# Changing a minibinder's interface with a YokE-like PH domain

The target is a YokE-like PH domain-containing protein from Bacillaceae: MEILANLPYIIITRSIENNIQFQREEEHEITLSSQQVCTSFDSFLLDEVLDISYRFFSKDMGFLYLHTTKGMHAYAVKTSPKPFIEKFKSIK

The starting design is a 66-residue minibinder: QEHFNLTPEKVREVIRLASEMMRRRGLSITFGFGPTPQTIVTIAVAAAKYYGDEETKERILRVARQ

A model of the two together, with the target as the first chain:
Amino acid sequence: MEILANLPYIIITRSIENNIQFQREEEHEITLSSQQVCTSFDSFLLDEVLDISYRFFSKDMGFLYLHTTKGMHAYAVKTSPKPFIEKFKSIK
Amino acid sequence: QEHFNLTPEKVREVIRLASEMMRRRGLSITFGFGPTPQTIVTIAVAAAKYYGDEETKERILRVARQ
């Protein structure tokens, strides 16, 4: 499977141990191939991904939204998803 | 970015509003793993804006602002 583009996203987990809150960030990737969009937990055929949108709410944090035939999936991102979205549009 | 004082009751209502909006369209919405209350509102509003459901957007914001 050829990887045409990727986009890092993060998963933030919070836990409490002895009344102290711990926060961890795990970096994951969304990848695009000629056949599908894959994340750490899901894969979507290109035909299932109807659109990709995004909105940043600070200079270094935002959400990317996959609009699929099953609904909307959101991913926290720290870098611009524009190159990823442009590649997706070029192969649809 | 607007910040809200979100109780668990408000968060549950925001999720209900967004989920019902999506259900009416035969779709679902996901909020990811361990989302904060603020993240839940952000995602719910984004969905309402994307699907052009201005009524649901305003209801979500009204709940969050209570």

The site lies mostly on the target's strands. A short binder strand, including Ser28 and Thr30, forms backbone hydrogen bonds with target Lys70 and Met72. The binder's second helix covers target Phe63, Tyr65, His67 and Ala74, and the loop before it reaches target Ile11.

All structures and binding effects here are computed predictions, not measurements. Each variant changes binder residues in the reference, the best design so far, which at first is the starting design.

## Variant 1: Ala46→Phe + Ala47→Lys

After Ala46→Phe + Ala47→Lys, the binder is predicted to bind far more loosely. These second-helix alanines rest against target Tyr65 and Met72, respectively. The variant has no reliable modelled pose. Crowding or a buried charge may be responsible, but the two changes cannot be separated.

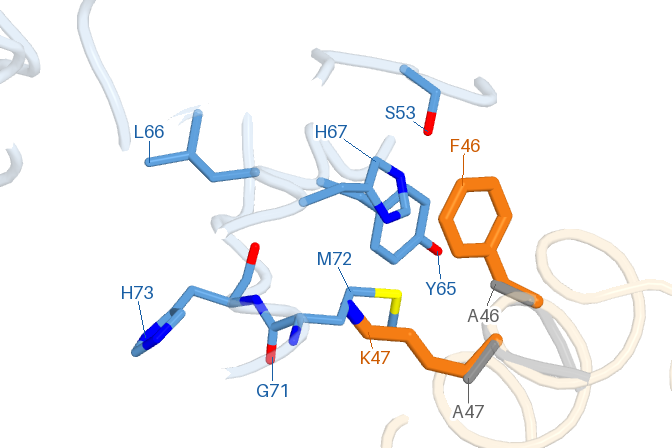
Ala46→Phe + Ala47→Lys on the reference pose, with old side chains gray, new ones orange and target residues, including Tyr65 and Met72, blue. Here and below, any dashes link polar atoms that lie close in one sampled model; the description keeps to bonds found in a majority of the models.

## Variant 2: Ala46→Asn

Under Ala46→Asn, the interface is expected to become much weaker. Alanine's methyl group meets target Tyr65, while asparagine's placement is uncertain. In these surroundings, the larger amide may lack room to satisfy its hydrogen bonds.

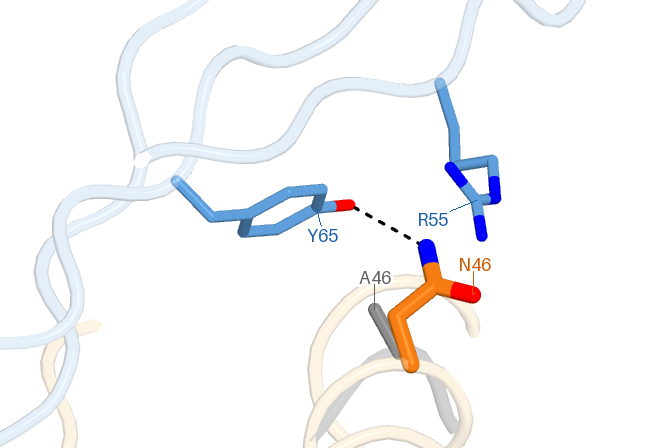
Ala46→Asn beside target Arg55 and Tyr65.

## Variant 3: Ile29→Trp + Tyr50→Glu

Ile29→Trp + Tyr50→Glu versus the reference gives the reference a large predicted advantage. Binder Ile29 touches target Met72, and binder Tyr50 lies against target His67 while hydrogen-bonding to target Asp51. No dependable pose emerges. Glutamate could repel that aspartate, and tryptophan could be too bulky.

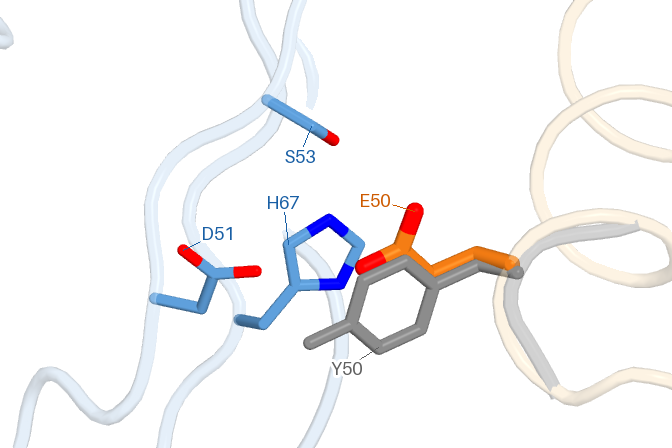
Tyr50→Glu on the reference pose, near target Asp51 and His67.

## Variant 4: Phe33→Arg

After Phe33→Arg, modelled binding is much looser. The loop phenylalanine makes a nonpolar contact with target Ile11. The arginine variant cannot be placed reliably, but a charged group is plausibly a poor partner for isoleucine.

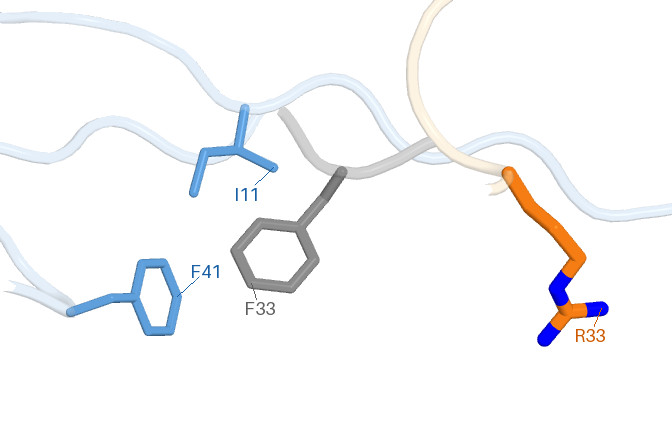
Phe33→Arg on the reference pose, near target Ile11 and Phe41.

## Variant 5: Tyr50→His + Arg62→Glu

Under Tyr50→His + Arg62→Glu, the computed interface weakens greatly. The new contacts are uncertain, though histidine may be too short to reproduce tyrosine's bond to target Asp51. Binder Arg62, in the third helix, has no steady target contact, yet reversing its charge could matter indirectly.

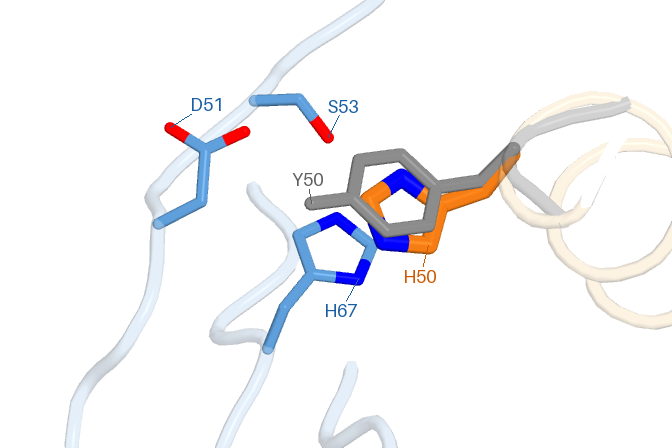
Tyr50→His on the reference pose, near target Asp51 and His67.

## Variant 6: Gln1→Met + Ala46→Phe

Gln1→Met + Ala46→Phe falls far behind the reference in predicted binding. The original residues touch target Phe57 and Tyr65, respectively, and the variant's pose is unresolved. A second loss involving binder Phe46 casts suspicion on that large ring without isolating it.

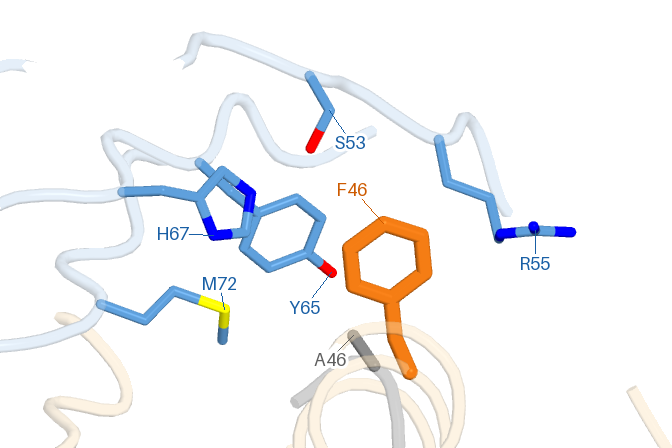
Ala46→Phe among target Arg55, Tyr65 and His67.

## Variant 7: Thr30→Leu + Tyr50→Lys

After Thr30→Leu + Tyr50→Lys, the binder is expected to hold far less tightly. Binder Thr30 bonds to target Met72 through its backbone, as leucine could in principle. Lysine, however, cannot offer target His67 a flat ring. Without a trustworthy pose, blaming lysine remains an inference.

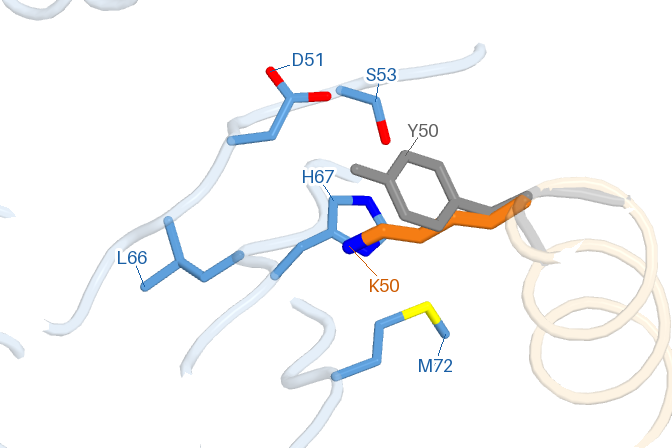
Tyr50→Lys on the reference pose, near target Asp51 and His67.

## Variant 8: Gln1→Met + Lys49→Trp

Under Gln1→Met + Lys49→Trp, the interface is predicted to become much weaker. Binder Gln1 touches target Phe57, and binder Lys49 sits near the like charge of target Arg55. Removing that repulsion sounds helpful, so the old contacts do not explain the loss, and the new ones are unknown.

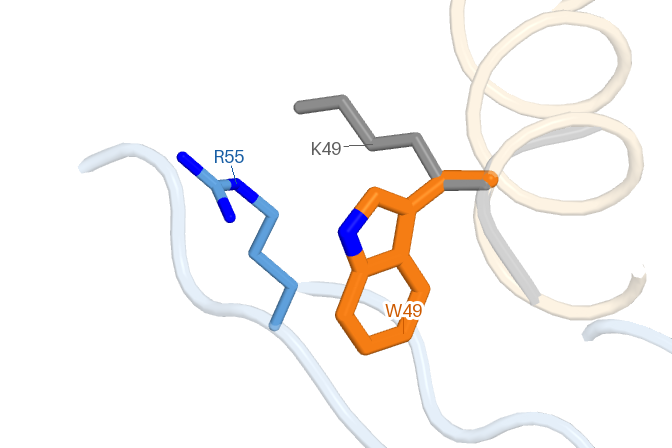
Lys49→Trp on the reference pose, beside target Arg55.

## Variant 9: Tyr51→Ala

Against Tyr51→Ala, the reference keeps a wide lead in computed binding. Binder Tyr51 only grazes target His67, too little to explain why the variant has no reliable pose. Its ring may instead support the binder's own fold.

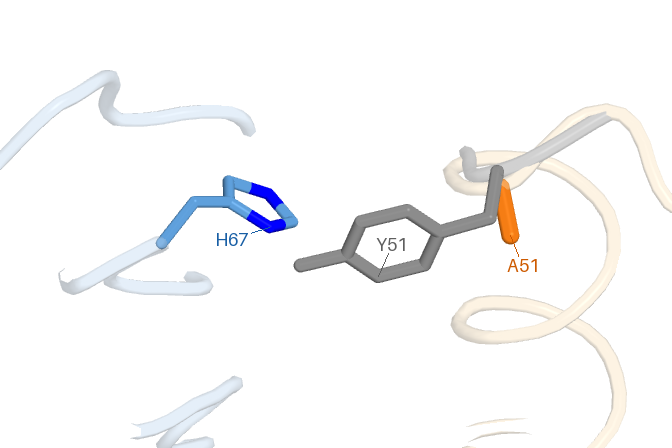
Tyr51→Ala on the reference pose, beside target His67.

## Variant 10: Thr39→Met + Ala47→Gly

After Thr39→Met + Ala47→Gly, the binder is predicted to bind far tighter. Methionine keeps threonine's contact with target Phe63, while glycine gives up most of alanine's contact with target Met72. Between them, binder Ile43 gains packing against target Tyr65.

Methionine's flexible, nonpolar chain suits an aromatic surface, and losing a methyl group may let the helix settle differently. Neither change can be credited alone. Both carry forward in the new reference.

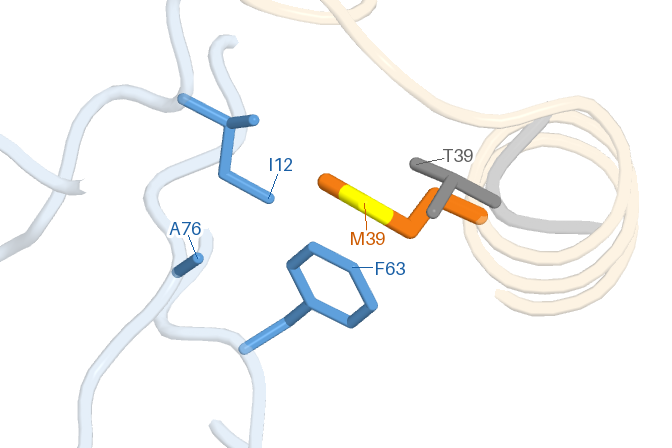
Thr39→Met among target Ile12, Phe63 and Ala76.

## Variant 11: Met22→His

Under Met22→His, the modelled interface becomes far weaker. Binder Met22 reaches from the first helix to target Gly71. Histidine's position is uncertain, but a rigid polar ring may fit against the backbone there less well than a pliable methionine.

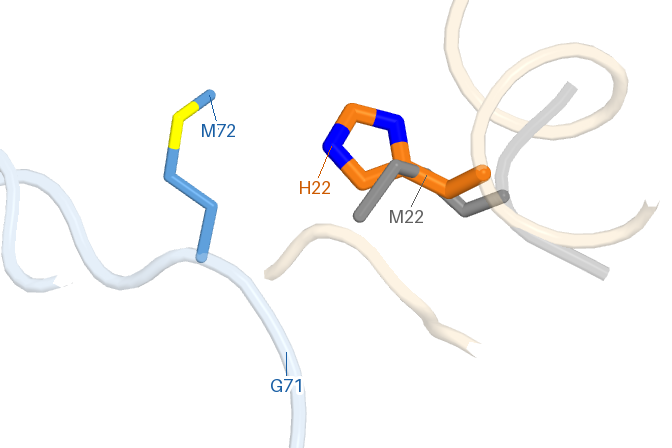
Met22→His beside target Gly71 and Met72.

## Variant 12: Leu27→Asp + Ser28→Leu

Leu27→Asp + Ser28→Leu versus the reference is a large predicted win for the reference. Binder Leu27 covers target Lys70 and Gly71, and binder Ser28 supplements the strand pairing with a hydrogen bond to the backbone of target Lys70. The variant yields no convincing pose, perhaps because it removes both a nonpolar cover and a hydroxyl.

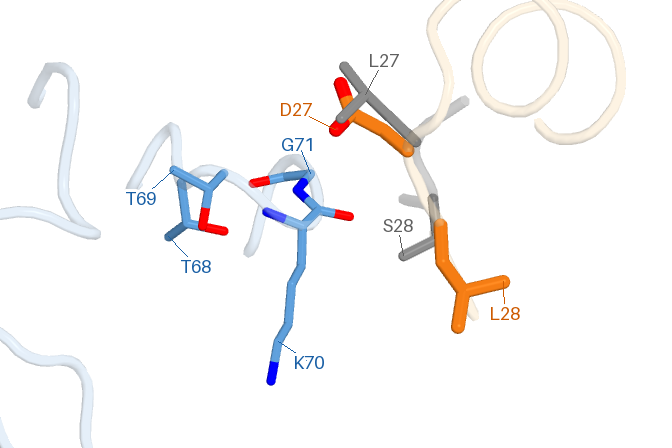
Leu27→Asp + Ser28→Leu on the reference pose, near target Lys70 and Gly71.

## Variant 13: Gly34→Gln + Ile43→Met

After Gly34→Gln + Ile43→Met, much looser binding is expected. Binder Gly34 brushes target Ile12 and Arg14, while binder Ile43 nestles among target Phe63, Tyr65 and Ala74. The new arrangement is unresolved. The loop may need glycine's flexibility, or methionine may fit the patch poorly.

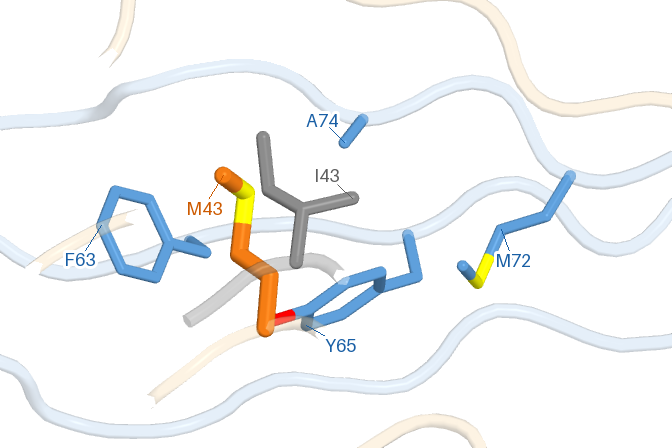
Ile43→Met among target Phe63, Tyr65 and Ala74.

## Variant 14: Leu27→Tyr + Phe33→Ile

Under Leu27→Tyr + Phe33→Ile, the predicted interface weakens sharply. The leucine lies on target Lys70 and Gly71, and the phenylalanine on target Ile11. Neither replacement can be located with confidence. Both retain considerable nonpolar surface, suggesting that shape matters too.

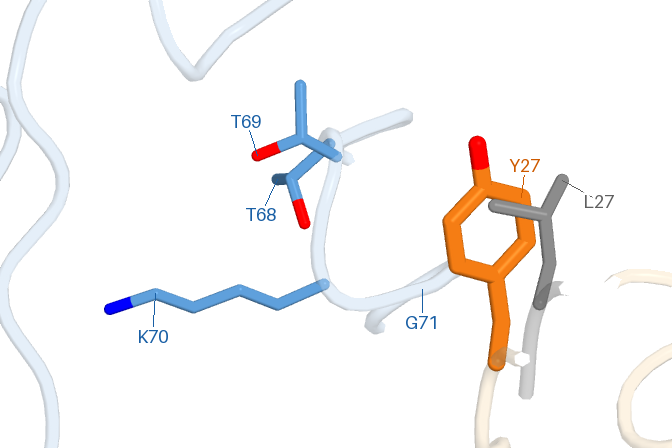
Leu27→Tyr beside target Thr69, Lys70 and Gly71.

## Variant 15: Ile43→Val + Tyr50→Phe

Ile43→Val + Tyr50→Phe trails the reference by a wide margin in modelled binding. Valine still touches target Phe63, Tyr65 and Ala74. Phenylalanine stays against target His67 but loses both the packing and the hydrogen bond with target Asp51. The missing hydroxyl is a plausible cause, although valine's smaller volume could contribute.

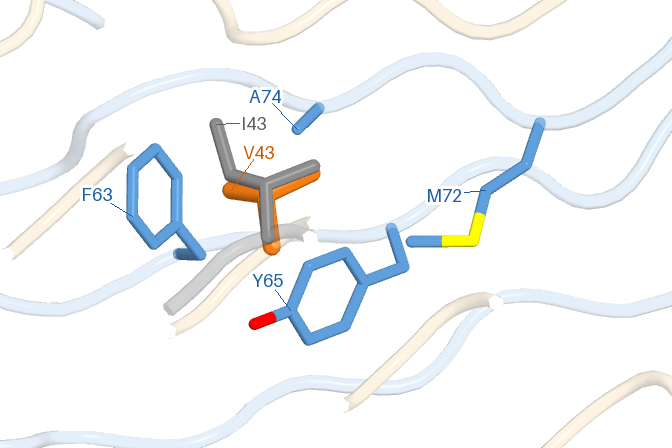
Ile43→Val among target Phe63, Tyr65 and Ala74.

## Variant 16: Gly32→Leu + Ala46→Trp

After Gly32→Leu + Ala46→Trp, computed binding is far looser. Where glycine skimmed target Ala74, leucine meets target His73 and Tyr75. Tryptophan keeps alanine's contact with target Tyr65 and adds target Arg55. Elsewhere, binder Met39 gains target Phe57, but binder Met22 leaves target Gly71. The added bulk may shift the binder, making new contacts at the expense of overall fit.

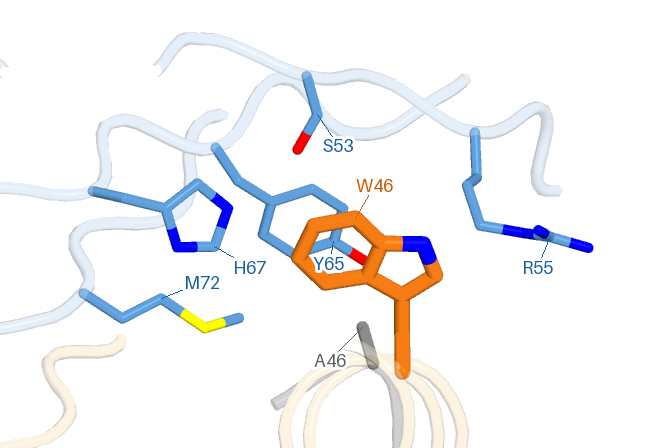
Ala46→Trp among target Arg55, Tyr65 and His67.

## Variant 17: Thr30→Ile

Under Thr30→Ile, the interface is predicted to become much stronger. Threonine's hydrogen bond to target His73 gives way to packing, and the backbone pairing with target Met72 extends to target Ala74. Binder Ser28 loses its extra bond to the backbone of target Lys70.

Isoleucine is well suited to strands, and the longer pairing and new packing may outweigh the lost bonds. This variant becomes the reference.

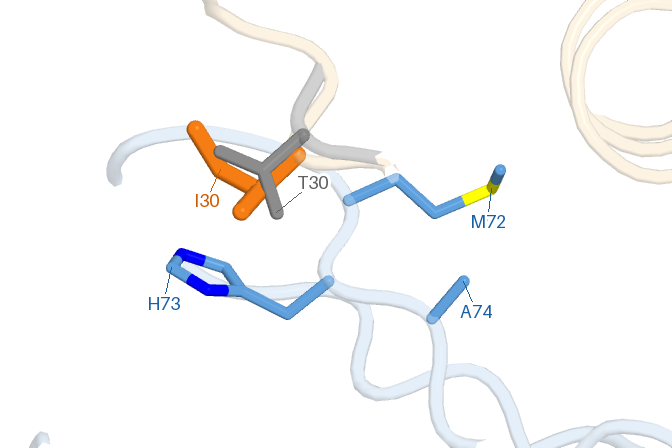
Thr30→Ile beside target Met72, His73 and Ala74.

## Variant 18: Phe33→Arg

Phe33→Arg versus the current reference gives the reference a large computed advantage. Arginine touches target Ile11 and Phe41, just as phenylalanine does. With the partners unchanged, the likely cost is putting a charge on a nonpolar patch, consistent with variant 4.

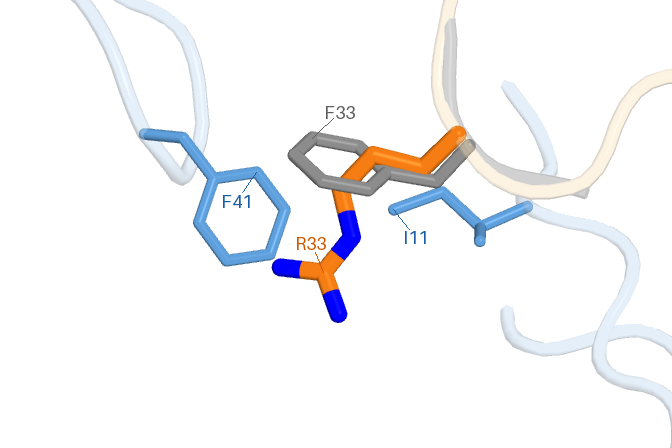
Phe33→Arg beside target Ile11 and Phe41.

## Variant 19: Ile30→Asp + Ala46→Asn

After Ile30→Asp + Ala46→Asn, the binder is predicted to bind tighter. Aspartate keeps the backbone pairing and the packing on target His73, and adds a hydrogen bond to that histidine, despite the nearby negative charge of target Asp42. Asparagine keeps alanine's contact with target Tyr65, hydrogen-bonds to it and reaches target Arg55. Binder Ser28 regains its extra bond, and binder Met39 and Thr42 replace binder Gln1 against target Phe57.

Ala46→Asn alone brings a large predicted loss in variant 2, so context seems to matter. The neighbouring binder Gly47 may now make room, but no variant tests this or separates the two changes on this reference. Both carry forward.

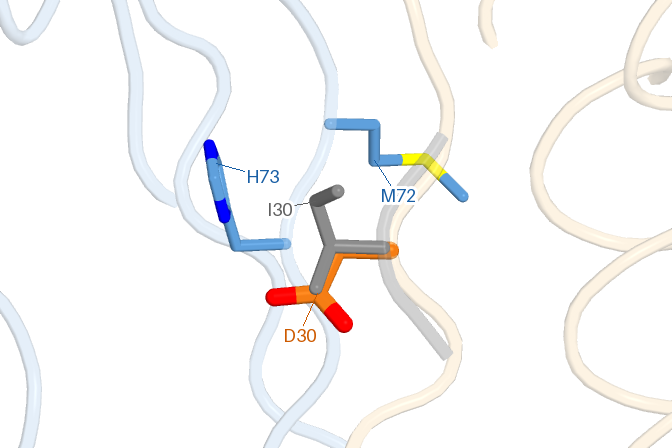
Ile30→Asp beside target Met72 and His73.

## The resulting design

Variant 19 is the best design overall: QEHFNLTPEKVREVIRLASEMMRRRGLSIDFGFGPTPQMIVTIAVNGAKYYGDEETKERILRVARQ

It differs from the start by Thr30→Asp + Thr39→Met + Ala46→Asn + Ala47→Gly. Its predicted binding is far better than the start's, and its interface is modelled with confidence.

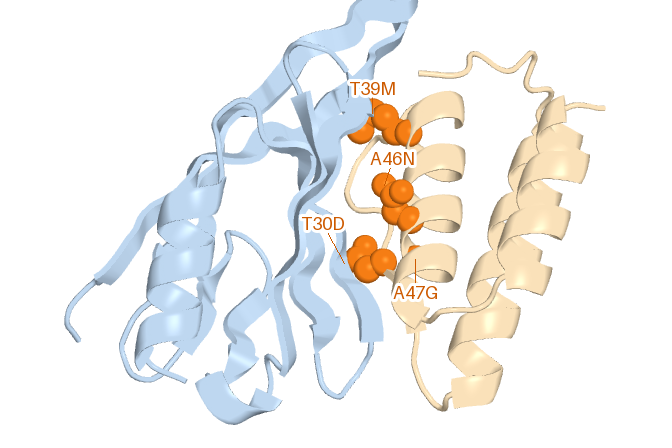
The whole final complex, with the target pale blue, the binder pale orange and side chains that differ from the start as orange spheres.

## What this target wants from a binder

The predictions favor a binder strand paired with target Lys70, Met72 and Ala74, supported by binder Ser28 and the nonpolar Met22, Leu27 and Ile29. At binder position 30, isoleucine and aspartate both sustain the extended pairing, though aspartate is tested only alongside Asn46.

They also favor nonpolar packing, with binder Phe33 on target Ile11 and Phe41, and binder Met39 and Ile43 around target Phe63. Farther along the binder helix, they prefer a compact residue at 46 (alanine, or asparagine in the final context), glycine at 47 together with Met39, and tyrosine at 50, whose ring and hydroxyl suit target His67 and Asp51.

The clearest binder changes to avoid, each predicted to hurt alone, are Phe33→Arg, Met22→His and Tyr51→Ala. Large aromatics at binder position 46 and replacements of binder Tyr50 are also consistently disfavored, although that evidence comes only from paired changes.